Designing an antibody Fv against ClpS

The target is the ATP-dependent Clp protease adaptor ClpS from a Planctomycetota bacterium.

Target sequence: MAHHLSPGPRSMPPPDTVAIPKRERASQSQRHPGWRVVLFNDDVNAIEMVILALQKAASLSLEVAEMVAQEAHLEGSAVVKRGLNEEDAAIMCGNLKRYSRIPGLTPGVTAVPEIDD

Starting Fv: VH: EVQLVESGGGLVQPGGSLRLSCAASGFTLSSYNMNWVRQAPGKGLEWVANIRFLLSRTYYVDSVRGRFTISRDNAKNSLYLQMNSLRAEDTAVYYCARALGKISFFSSNYLDYWGQGTLVTVSS VL: DIQMTQSPSTLSASVGDRVTITCRASQSNSKYFAWYQQKPRKAPKLLIYKVSTRQSGVPSRFSGSGSGTEFTLTISSLQPDDFATYYCQQQYGFRVTFGGGTKVEIK

Predicted complex (target, then binder):
Amino acid sequence: MAHHLSPGPRSMPPPDTVAIPKRERASQSQRHPGWRVVLFNDDVNAIEMVILALQKAASLSLEVAEMVAQEAHLEGSAVVKRGLNEEDAAIMCGNLKRYSRIPGLTPGVTAVPEIDD
Amino acid sequence: EVQLVESGGGLVQPGGSLRLSCAASGFTLSSYNMNWVRQAPGKGLEWVANIRFLLSRTYYVDSVRGRFTISRDNAKNSLYLQMNSLRAEDTAVYYCARALGKISFFSSNYLDYWGQGTLVTVSS
Amino acid sequence: DIQMTQSPSTLSASVGDRVTITCRASQSNSKYFAWYQQKPRKAPKLLIYKVSTRQSGVPSRFSGSGSGTEFTLTISSLQPDDFATYYCQQQYGFRVTFGGGTKVEIK
Repeated sequence: MAHHLSPGPRSMPPPDTVAIPKRERASQSQRHPGWRVVLFNDDVNAIEMVILALQKAASLSLEVAEMVAQEAHLEGSAVVKRGLNEEDAAIMCGNLKRYSRIPGLTPGVTAVPEIDD
Repeated sequence: EVQLVESGGGLVQPGGSLRLSCAASGFTLSSYNMNWVRQAPGKGLEWVANIRFLLSRTYYVDSVRGRFTISRDNAKNSLYLQMNSLRAEDTAVYYCARALGKISFFSSNYLDYWGQGTLVTVSS
Repeated sequence: DIQMTQSPSTLSASVGDRVTITCRASQSNSKYFAWYQQKPRKAPKLLIYKVSTRQSGVPSRFSGSGSGTEFTLTISSLQPDDFATYYCQQQYGFRVTFGGGTKVEIK
């Protein structure tokens, strides 16, 4: 039963439909823009810890981490990083919260993964 | 009661050095962002430097960067300003000031308690 | 890059007058704006923070408002104790900038 007839691959398009690989690569490339991480401003976390968390969780330089924190402060939110897969974006959000938290004092920042359209 | 007492001001020649001290009482200095603010005679206020209570990061007005160093000694509950390569334009009353609140205003620098100031005169 | 223009630089007023002092910033600022009062040979005293929040012990005749690049301090009915110099403060990043000051004098 499973061997009844090979699926269309044998009656399938010739190697010229290897342009199909181009379409398949294009489809994979169109799926490439993954997820972004968005950091939200708040009035409860220490800015020094937010900057440290941006450096550690997102591998940002001090200068870029300061710019991201300032943008979140001024605009209410800021994009931390783009081009992530969903799992990595979610991990980064968790690490941003963990590294910005001061146990017993501050809860850590809120960051969310978003599909980057 | 919260008090800040500056000391160490005086007359110094251009190119000289001076170290200002600020003794804090009534609060734990290391739990607050601390500042130096100066006022030239007859002039307005100019922020000079800030030391953050977390990670001890420091920030300076551009005119003093590389010449002045803000620091603190938590055991002595004291703030310091080391001033090197002094210039005539550094002549001012220097105030020690505490930023409002511990955590909830960590990104802000509203100065709720000030010392009496100490005069620094840089003159030939 | 941040500049603050405080106006007027000097203001003559009588007891009971409504007084308005304005600060304009070269860049928009969202939350970190404050007002201070300074009497001769004294340290400044915080009046208003977060644009409009009165510090403890500050009389209700003092109020602050504003957004974006323009902020005001209003004294609704000037009292004898209010003759002083007033400074606005803005914070951008970790840097602090004061306005040039407004001296409120007896008319």

Every structure and outcome here comes from computational prediction, and nothing has been measured in a binding experiment.

The first design makes the heavy-chain mutations L54H and F106V (numbering is sequential along each chain). Leu54, in CDR-H2, rests against target Glu48 and Ile102, while Phe106, in CDR-H3, lies on target Ile47. The design is predicted to bind worse than the starting Fv, which remains the baseline. It has no reliable bound position, so the reason is a guess: a more polar histidine and a smaller valine could each give up hydrophobic contact.

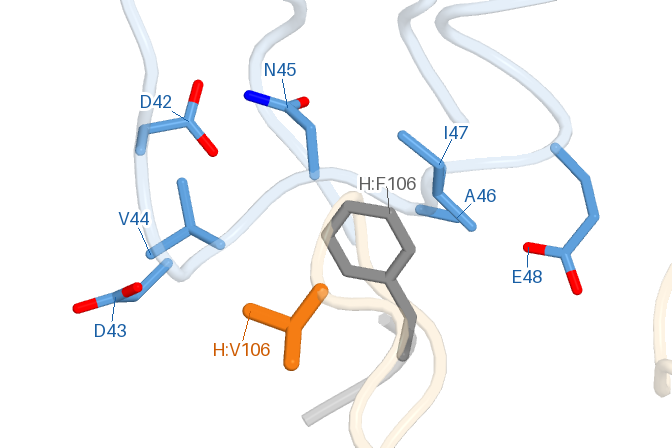
Heavy-chain F106V is overlaid on the baseline pose near target Ala46, Ile47 and Glu48, with the old side chain gray, the new one orange and target residues blue. Here and below, any dashes link polar atoms that lie close in one sampled model; the text counts only contacts that most of the models share.

The second design changes CDR-L1 with light-chain S30G and Y32F. Ser30 has no lasting contact with the target, and Tyr32 leans on target His73. The modelled interaction gets weaker, and the Fv's placement is uncertain. Glycine may loosen the loop, or the tyrosine hydroxyl may matter.

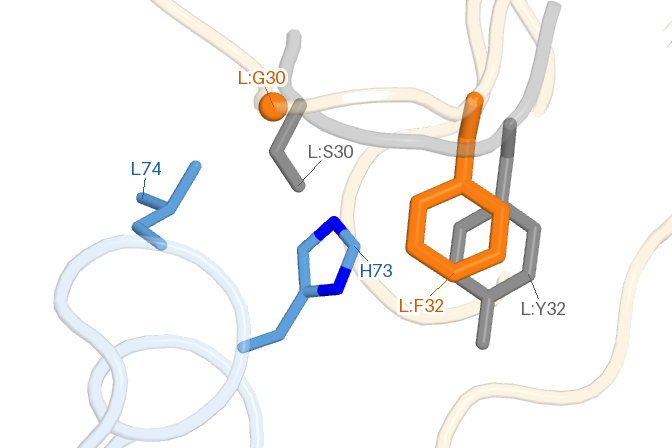
Light-chain Y32F and S30G appear with target His73 and Leu74.

The third design tries heavy-chain L54Y and F106T, replacing the leucine on target Glu48 and Ile102 and the phenylalanine on target Ile47. It underperforms in silico, with no dependable pose. Like the first design, it removes the Phe106 ring, a plausible shared cause, although position 54 changes both times too.

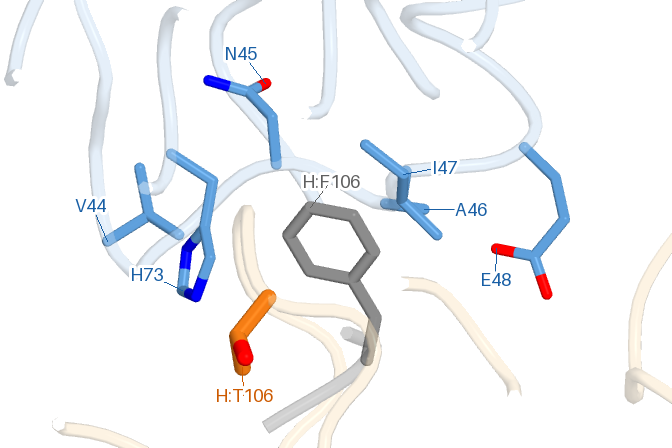
Heavy-chain F106T is overlaid on the baseline pose beside target Ala46, Ile47 and His73.

The fourth design makes heavy-chain K102E and F105W in CDR-H3, where neither original residue touches the target consistently. It is predicted to bind far better and becomes the baseline. Glu102 makes no steady contact either, but Trp105 nestles among target Asn41, Asp42, Ile47, Val50, Ala69, His73 and Val109. Its backbone hydrogen-bonds to the backbones of target Asn45 and Ile47, and the residue also bonds to the backbone of target Ala69. Meanwhile, light-chain Tyr32 loses its contact with target His73. Tryptophan's broad ring and hydrogen-bond donor seem well suited to this partly greasy, partly polar pocket, though the charge reversal at 102 may also contribute.

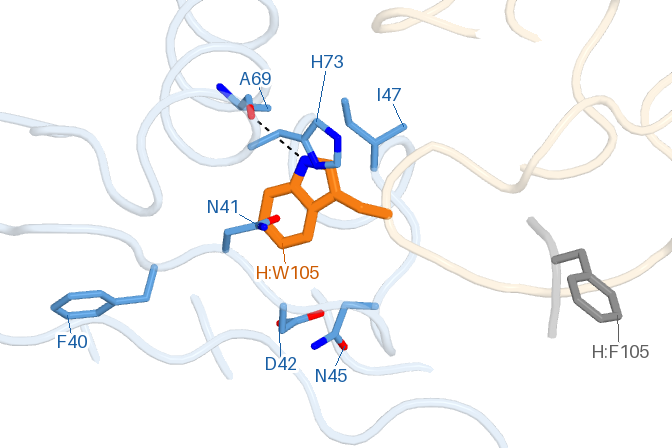
Heavy-chain F105W sits among target Asn41, Asp42, Ile47, Ala69 and His73, with the old binder overlaid on the new pose.

The fifth design pairs heavy-chain L54Y with S104G. Leu54 now contacts target Glu48, Met49 and Ile102, while Ser104 grazes target Asp43, Asn45, Ala46 and Ile47. The pair is predicted to destabilize the complex severely, and no clear pose emerges. A flexible glycine beside heavy-chain Trp105 might unsettle the backbone that positions the ring.

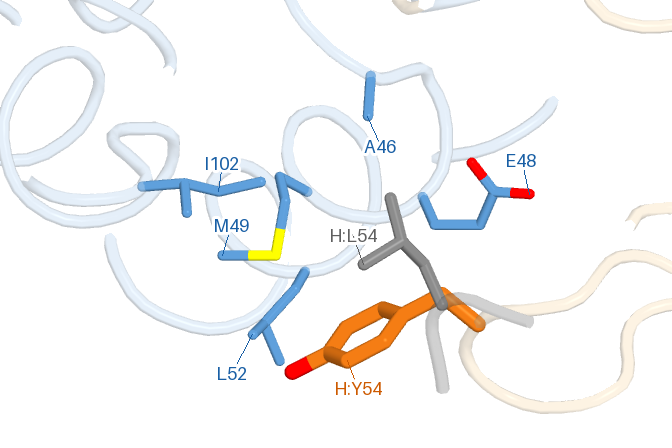
Heavy-chain L54Y is shown with target Glu48, Met49 and Ile102.

The sixth design carries heavy-chain N33P and L54N. Asn33, in CDR-H1, brushes target Glu48, and Leu54 covers target Glu48, Met49 and Ile102. The modelled interaction gets much weaker, leaving the binding geometry unresolved. Proline removes a backbone hydrogen-bond donor and may distort its loop, while asparagine offers less nonpolar surface than leucine.

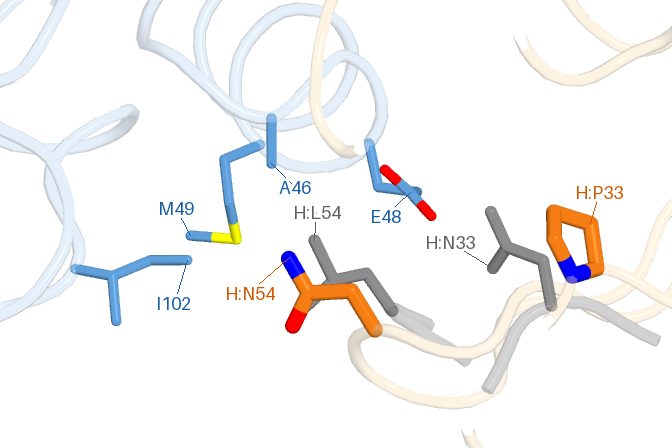
Heavy-chain L54N and N33P appear with target Glu48, Met49 and Ile102.

The seventh design combines heavy-chain F53R and L54Y. Phe53 has no persistent contact, and Leu54 lies on target Glu48, Met49 and Ile102. This design outperforms the baseline in silico, and both mutations are carried forward. Arg53 just reaches target Glu48. Tyr54 lies against target Ala46, Glu48 and Ile102, and its backbone hydrogen-bonds to that glutamate. Heavy-chain Ile103 gains contact with target Asn45, while heavy-chain Trp105 reaches target Leu39 and trades its bond to the target backbone at Ile47 for one at Asp42. Extra positive charge near the glutamate and a broader ring may both help. L54Y also appears in the third and fifth designs, so its partner mutation seems to matter.

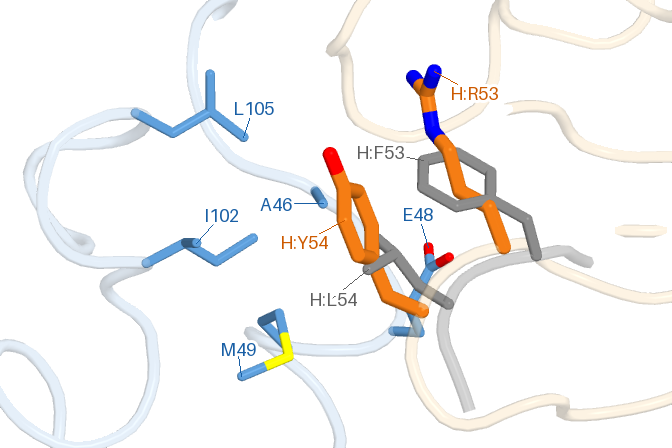
Heavy-chain L54Y and F53R are shown with target Ala46, Glu48 and Ile102.

The eighth design makes heavy-chain S56G in CDR-H2 and L100I in CDR-H3, at positions without stable target contacts. It is predicted to bind better and takes over as the baseline. Neither new residue engages the target. Heavy-chain Phe106 picks up target Ala69, and heavy-chain Trp105 loses its bond to the backbone of target Asp42. These contacts do not explain the gain, which may come from loop shape.

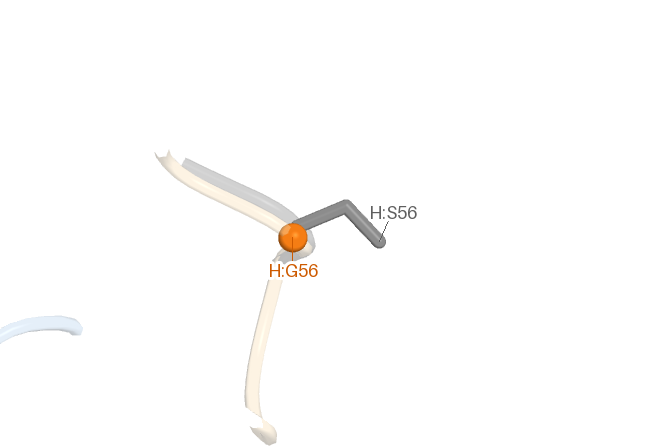
Heavy-chain S56G is shown with no target residue close enough to draw.

The ninth design introduces heavy-chain F106S and light-chain G93L. Phe106 presses against target Ile47, Ala69, Gln70 and His73, and Gly93, in CDR-L3, skims target Gln70. The modelled interaction gets weaker. Ser106 keeps only a faint touch on target His73, while Leu93 meets target Glu66 and Gln70. Heavy-chain Tyr54 loses its hydrogen bond, and light-chain Tyr92 shifts from target Leu74 to Gln70. The added light-chain contacts apparently cannot make up for the missing ring, consistent with the earlier valine and threonine designs.

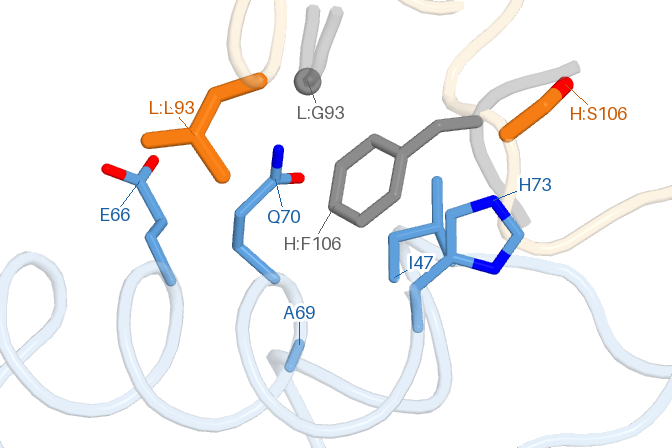
Heavy-chain F106S and light-chain G93L appear with target Ile47, Glu66, Ala69, Gln70 and His73.

The tenth design makes heavy-chain Y54R and light-chain Y92R. Tyr54 sits on target Ala46, Glu48 and Ile102, and Tyr92 on target Leu74. It is predicted to bind far worse and cannot be placed with confidence. Flexible, charged arginines are probably poor substitutes for rings resting on nonpolar side chains, even with a glutamate nearby.

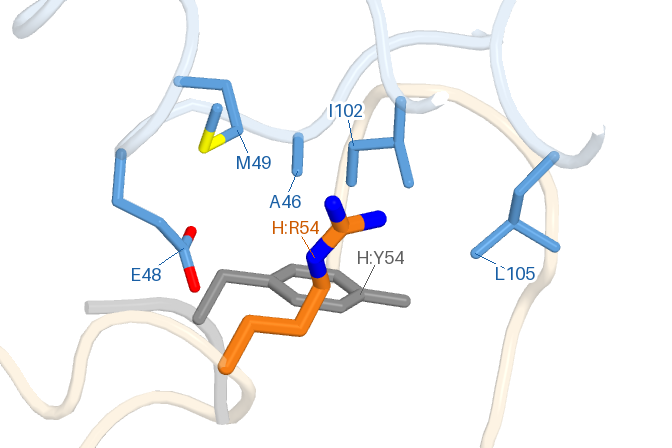
Heavy-chain Y54R is overlaid on the baseline pose near target Ala46, Glu48 and Ile102.

The eleventh design combines heavy-chain W105N and light-chain G93S. Trp105 fills the pocket lined by target residues including Leu39, Phe40, Ile47, Val50 and His73, and hydrogen-bonds to target Asp42. Gly93 lightly touches target Gln70. In silico, the design underperforms by a wide margin. Asn105 only grazes target Asn45, Ala46 and Ile47. The Ser93 backbone bonds to target Gln70, and light-chain Tyr92 again leaves target Leu74 for Gln70. The vacated pocket is the likeliest cause, since asparagine is too small to fill it.

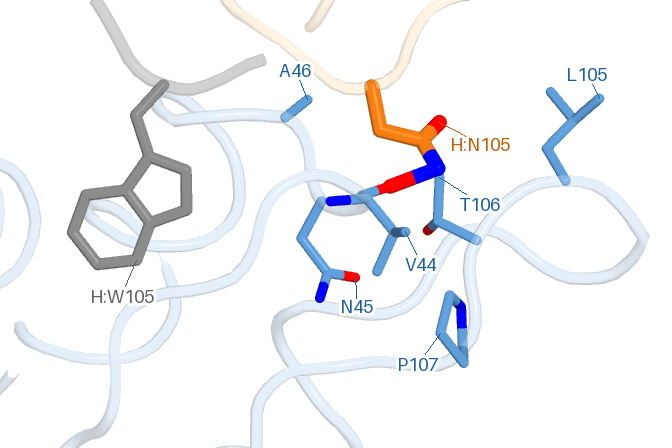
Heavy-chain W105N appears near target Val44, Asn45 and Ala46, with the old binder overlaid on the new pose.

The twelfth design tries heavy-chain R57N and light-chain N29D. Arg57, in CDR-H2, hydrogen-bonds to target Gln55, while Asn29, in CDR-L1, has no regular target partner. Predicted binding is about the same, and the baseline stays. Asn57 settles against target Glu48, and Asp29 brushes target His73 and Leu74. The backbone of heavy-chain Arg53 gains a bond to target Glu48, and heavy-chain Trp105 adds contact with target Asn45. These gains may offset the lost arginine bond.

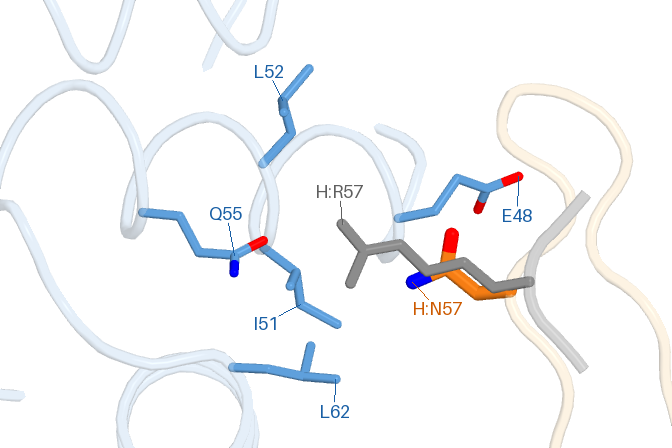
Heavy-chain R57N is shown with target Glu48, Ile51, Leu52 and Gln55.

The thirteenth design makes the heavy-chain reversion Y54L along with light-chain N29Y. Tyr54 contacts target Ala46, Glu48 and Ile102, whereas Asn29 has no steady contact. The mutations are predicted to destabilize the complex greatly. Tyr29 reaches target Leu74, and Leu54 still touches target Glu48 and Ile102, but its position loses the Ala46 contact and the backbone hydrogen bond. Heavy-chain Ile103 lets go of target Asn45 and Thr106, and heavy-chain Trp105 loses its bond to target Asp42. Tyr54 may help seat CDR-H3, though the bulky new light-chain residue could also shift the Fv.

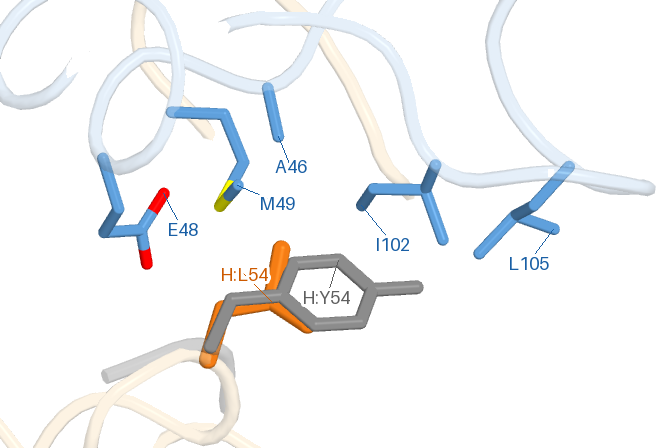
Heavy-chain Y54L appears with target Ala46, Glu48 and Ile102.

The fourteenth design carries heavy-chain L55M and R57E. Leu55 lies along target Glu48, Met49 and Leu52, and Arg57 bonds to target Gln55 on the same helix. The modelled interaction gets far weaker, with no trustworthy pose. Because the design with asparagine at 57 holds level, losing arginine seems an insufficient explanation. The new glutamate may repel target Glu48, or methionine may fit the helix poorly.

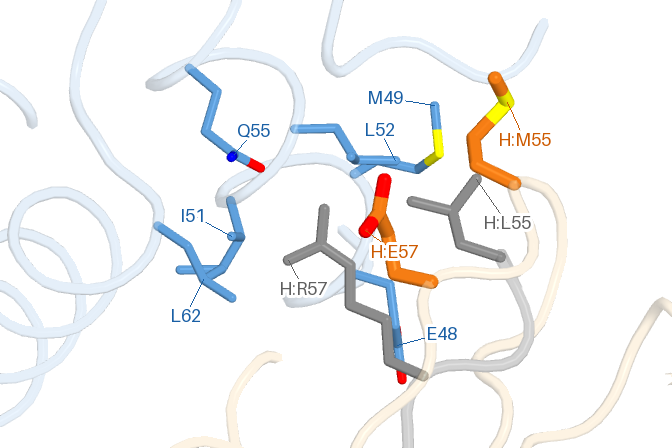
Heavy-chain L55M and R57E are shown with target Glu48, Met49, Leu52 and Gln55.

The fifteenth design makes heavy-chain R57H and W105Q, replacing the partner of target Gln55 and the ring between target Ile47 and His73. It is predicted to bind much worse, and its position on the target is unclear. Glutamine, like asparagine, probably cannot fill the tryptophan pocket, although the histidine may add to the loss.

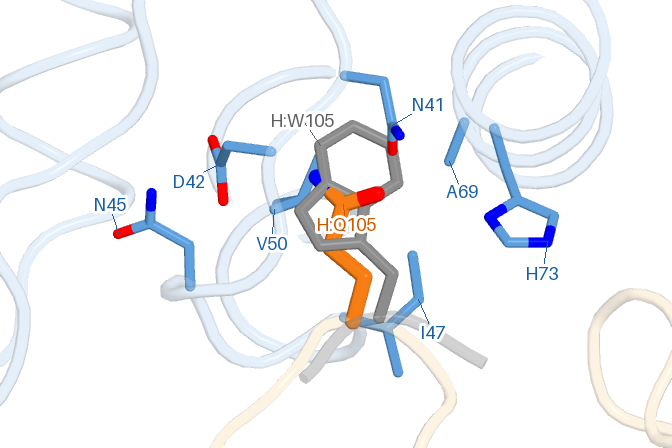
Heavy-chain W105Q appears among target Asp42, Ile47, Val50 and His73.

The sixteenth design pairs heavy-chain R53Y with light-chain G93S. Arg53 makes only glancing contact with target Glu48, as Gly93 does with target Gln70. The design badly underperforms in silico and finds no convincing pose. Such light contacts do not account for the drop, though losing a positive charge near the glutamate or a flexible glycine might.

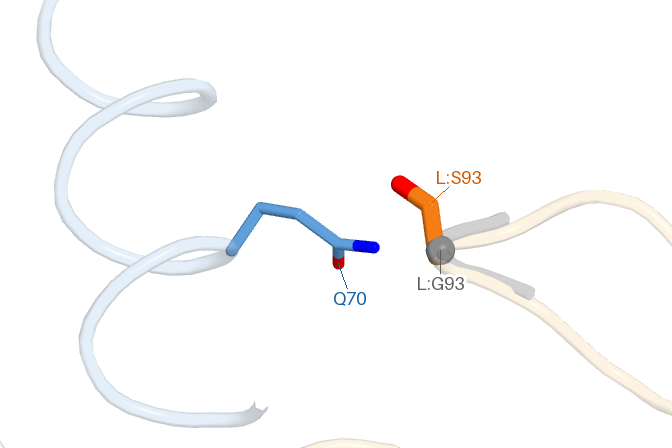
Light-chain G93S is overlaid on the baseline pose beside target Gln70.

The seventeenth design introduces heavy-chain L55V and S104Q. Leu55 rests on target Glu48, Met49 and Leu52, and Ser104 skirts the target loop around Asn45. The modelled interaction gets much weaker, and the new contacts cannot be read reliably. Valine may be too short to reach the helix. With glycine at 104 also part of a large loss, that position may need a residue that is small without being too flexible.

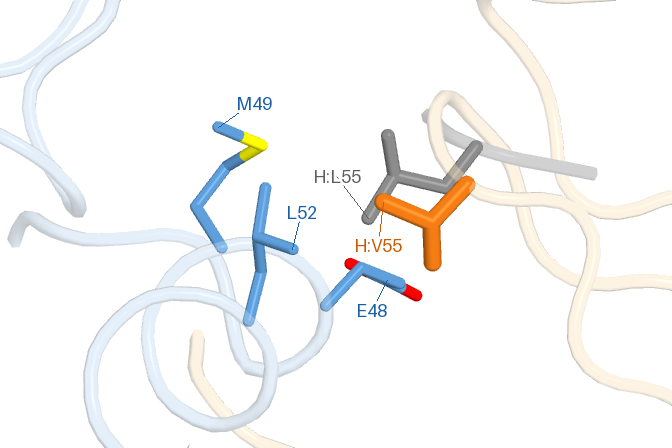
Heavy-chain L55V is shown with target Glu48, Met49 and Leu52.

The best design overall is the eighth, which carries heavy-chain F53R, L54Y, S56G, L100I, K102E and F105W with an unchanged light chain. It is predicted to bind far better than the starting Fv, with moderate confidence in the modelled interface.

Final Fv: VH: EVQLVESGGGLVQPGGSLRLSCAASGFTLSSYNMNWVRQAPGKGLEWVANIRRYLGRTYYVDSVRGRFTISRDNAKNSLYLQMNSLRAEDTAVYYCARAIGEISWFSSNYLDYWGQGTLVTVSS VL: DIQMTQSPSTLSASVGDRVTITCRASQSNSKYFAWYQQKPRKAPKLLIYKVSTRQSGVPSRFSGSGSGTEFTLTISSLQPDDFATYYCQQQYGFRVTFGGGTKVEIK

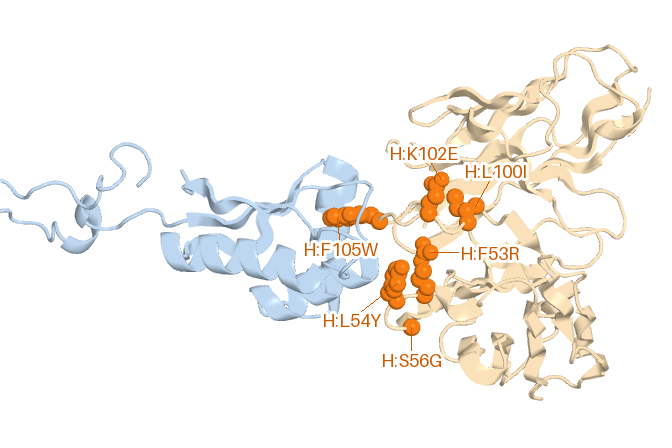
The final complex shows the target in pale blue and the binder in pale orange, with side chains that differ from the start as orange spheres.

Because the mutations come in pairs, the preference at any one position is an inference. The predictions favor a large aromatic anchor: heavy-chain Trp105 in the pocket bounded by target Leu39, Asp42, Ile47, Val50 and His73. Beside it they favor a ring at heavy-chain 106, with nonpolar heavy-chain Ile103 against target Ala46 and Leu105. Around target Glu48, they favor positive charge and hydrophobic packing from the heavy chain: a salt bridge from Arg52, Arg53 nearby, aromatic Tyr54 and Leu55 along the helix. Heavy-chain Arg57 and Tyr59 add hydrogen bonds to target Gln55 and Glu66, respectively, though the former looks replaceable. Light-chain rings complete the interface, with Tyr32 on target His73, Tyr92 on target Leu74 and Phe94 on target Ile47, Ile51 and Glu66.

The predictions disfavor designs with small or polar residues at heavy-chain 105 or 106, arginines in place of the contacting tyrosines, or an acid at heavy-chain 57. They also favor leaving heavy-chain Leu55 and Ser104 and light-chain Gly93 alone, since every design that changes one is predicted to bind worse.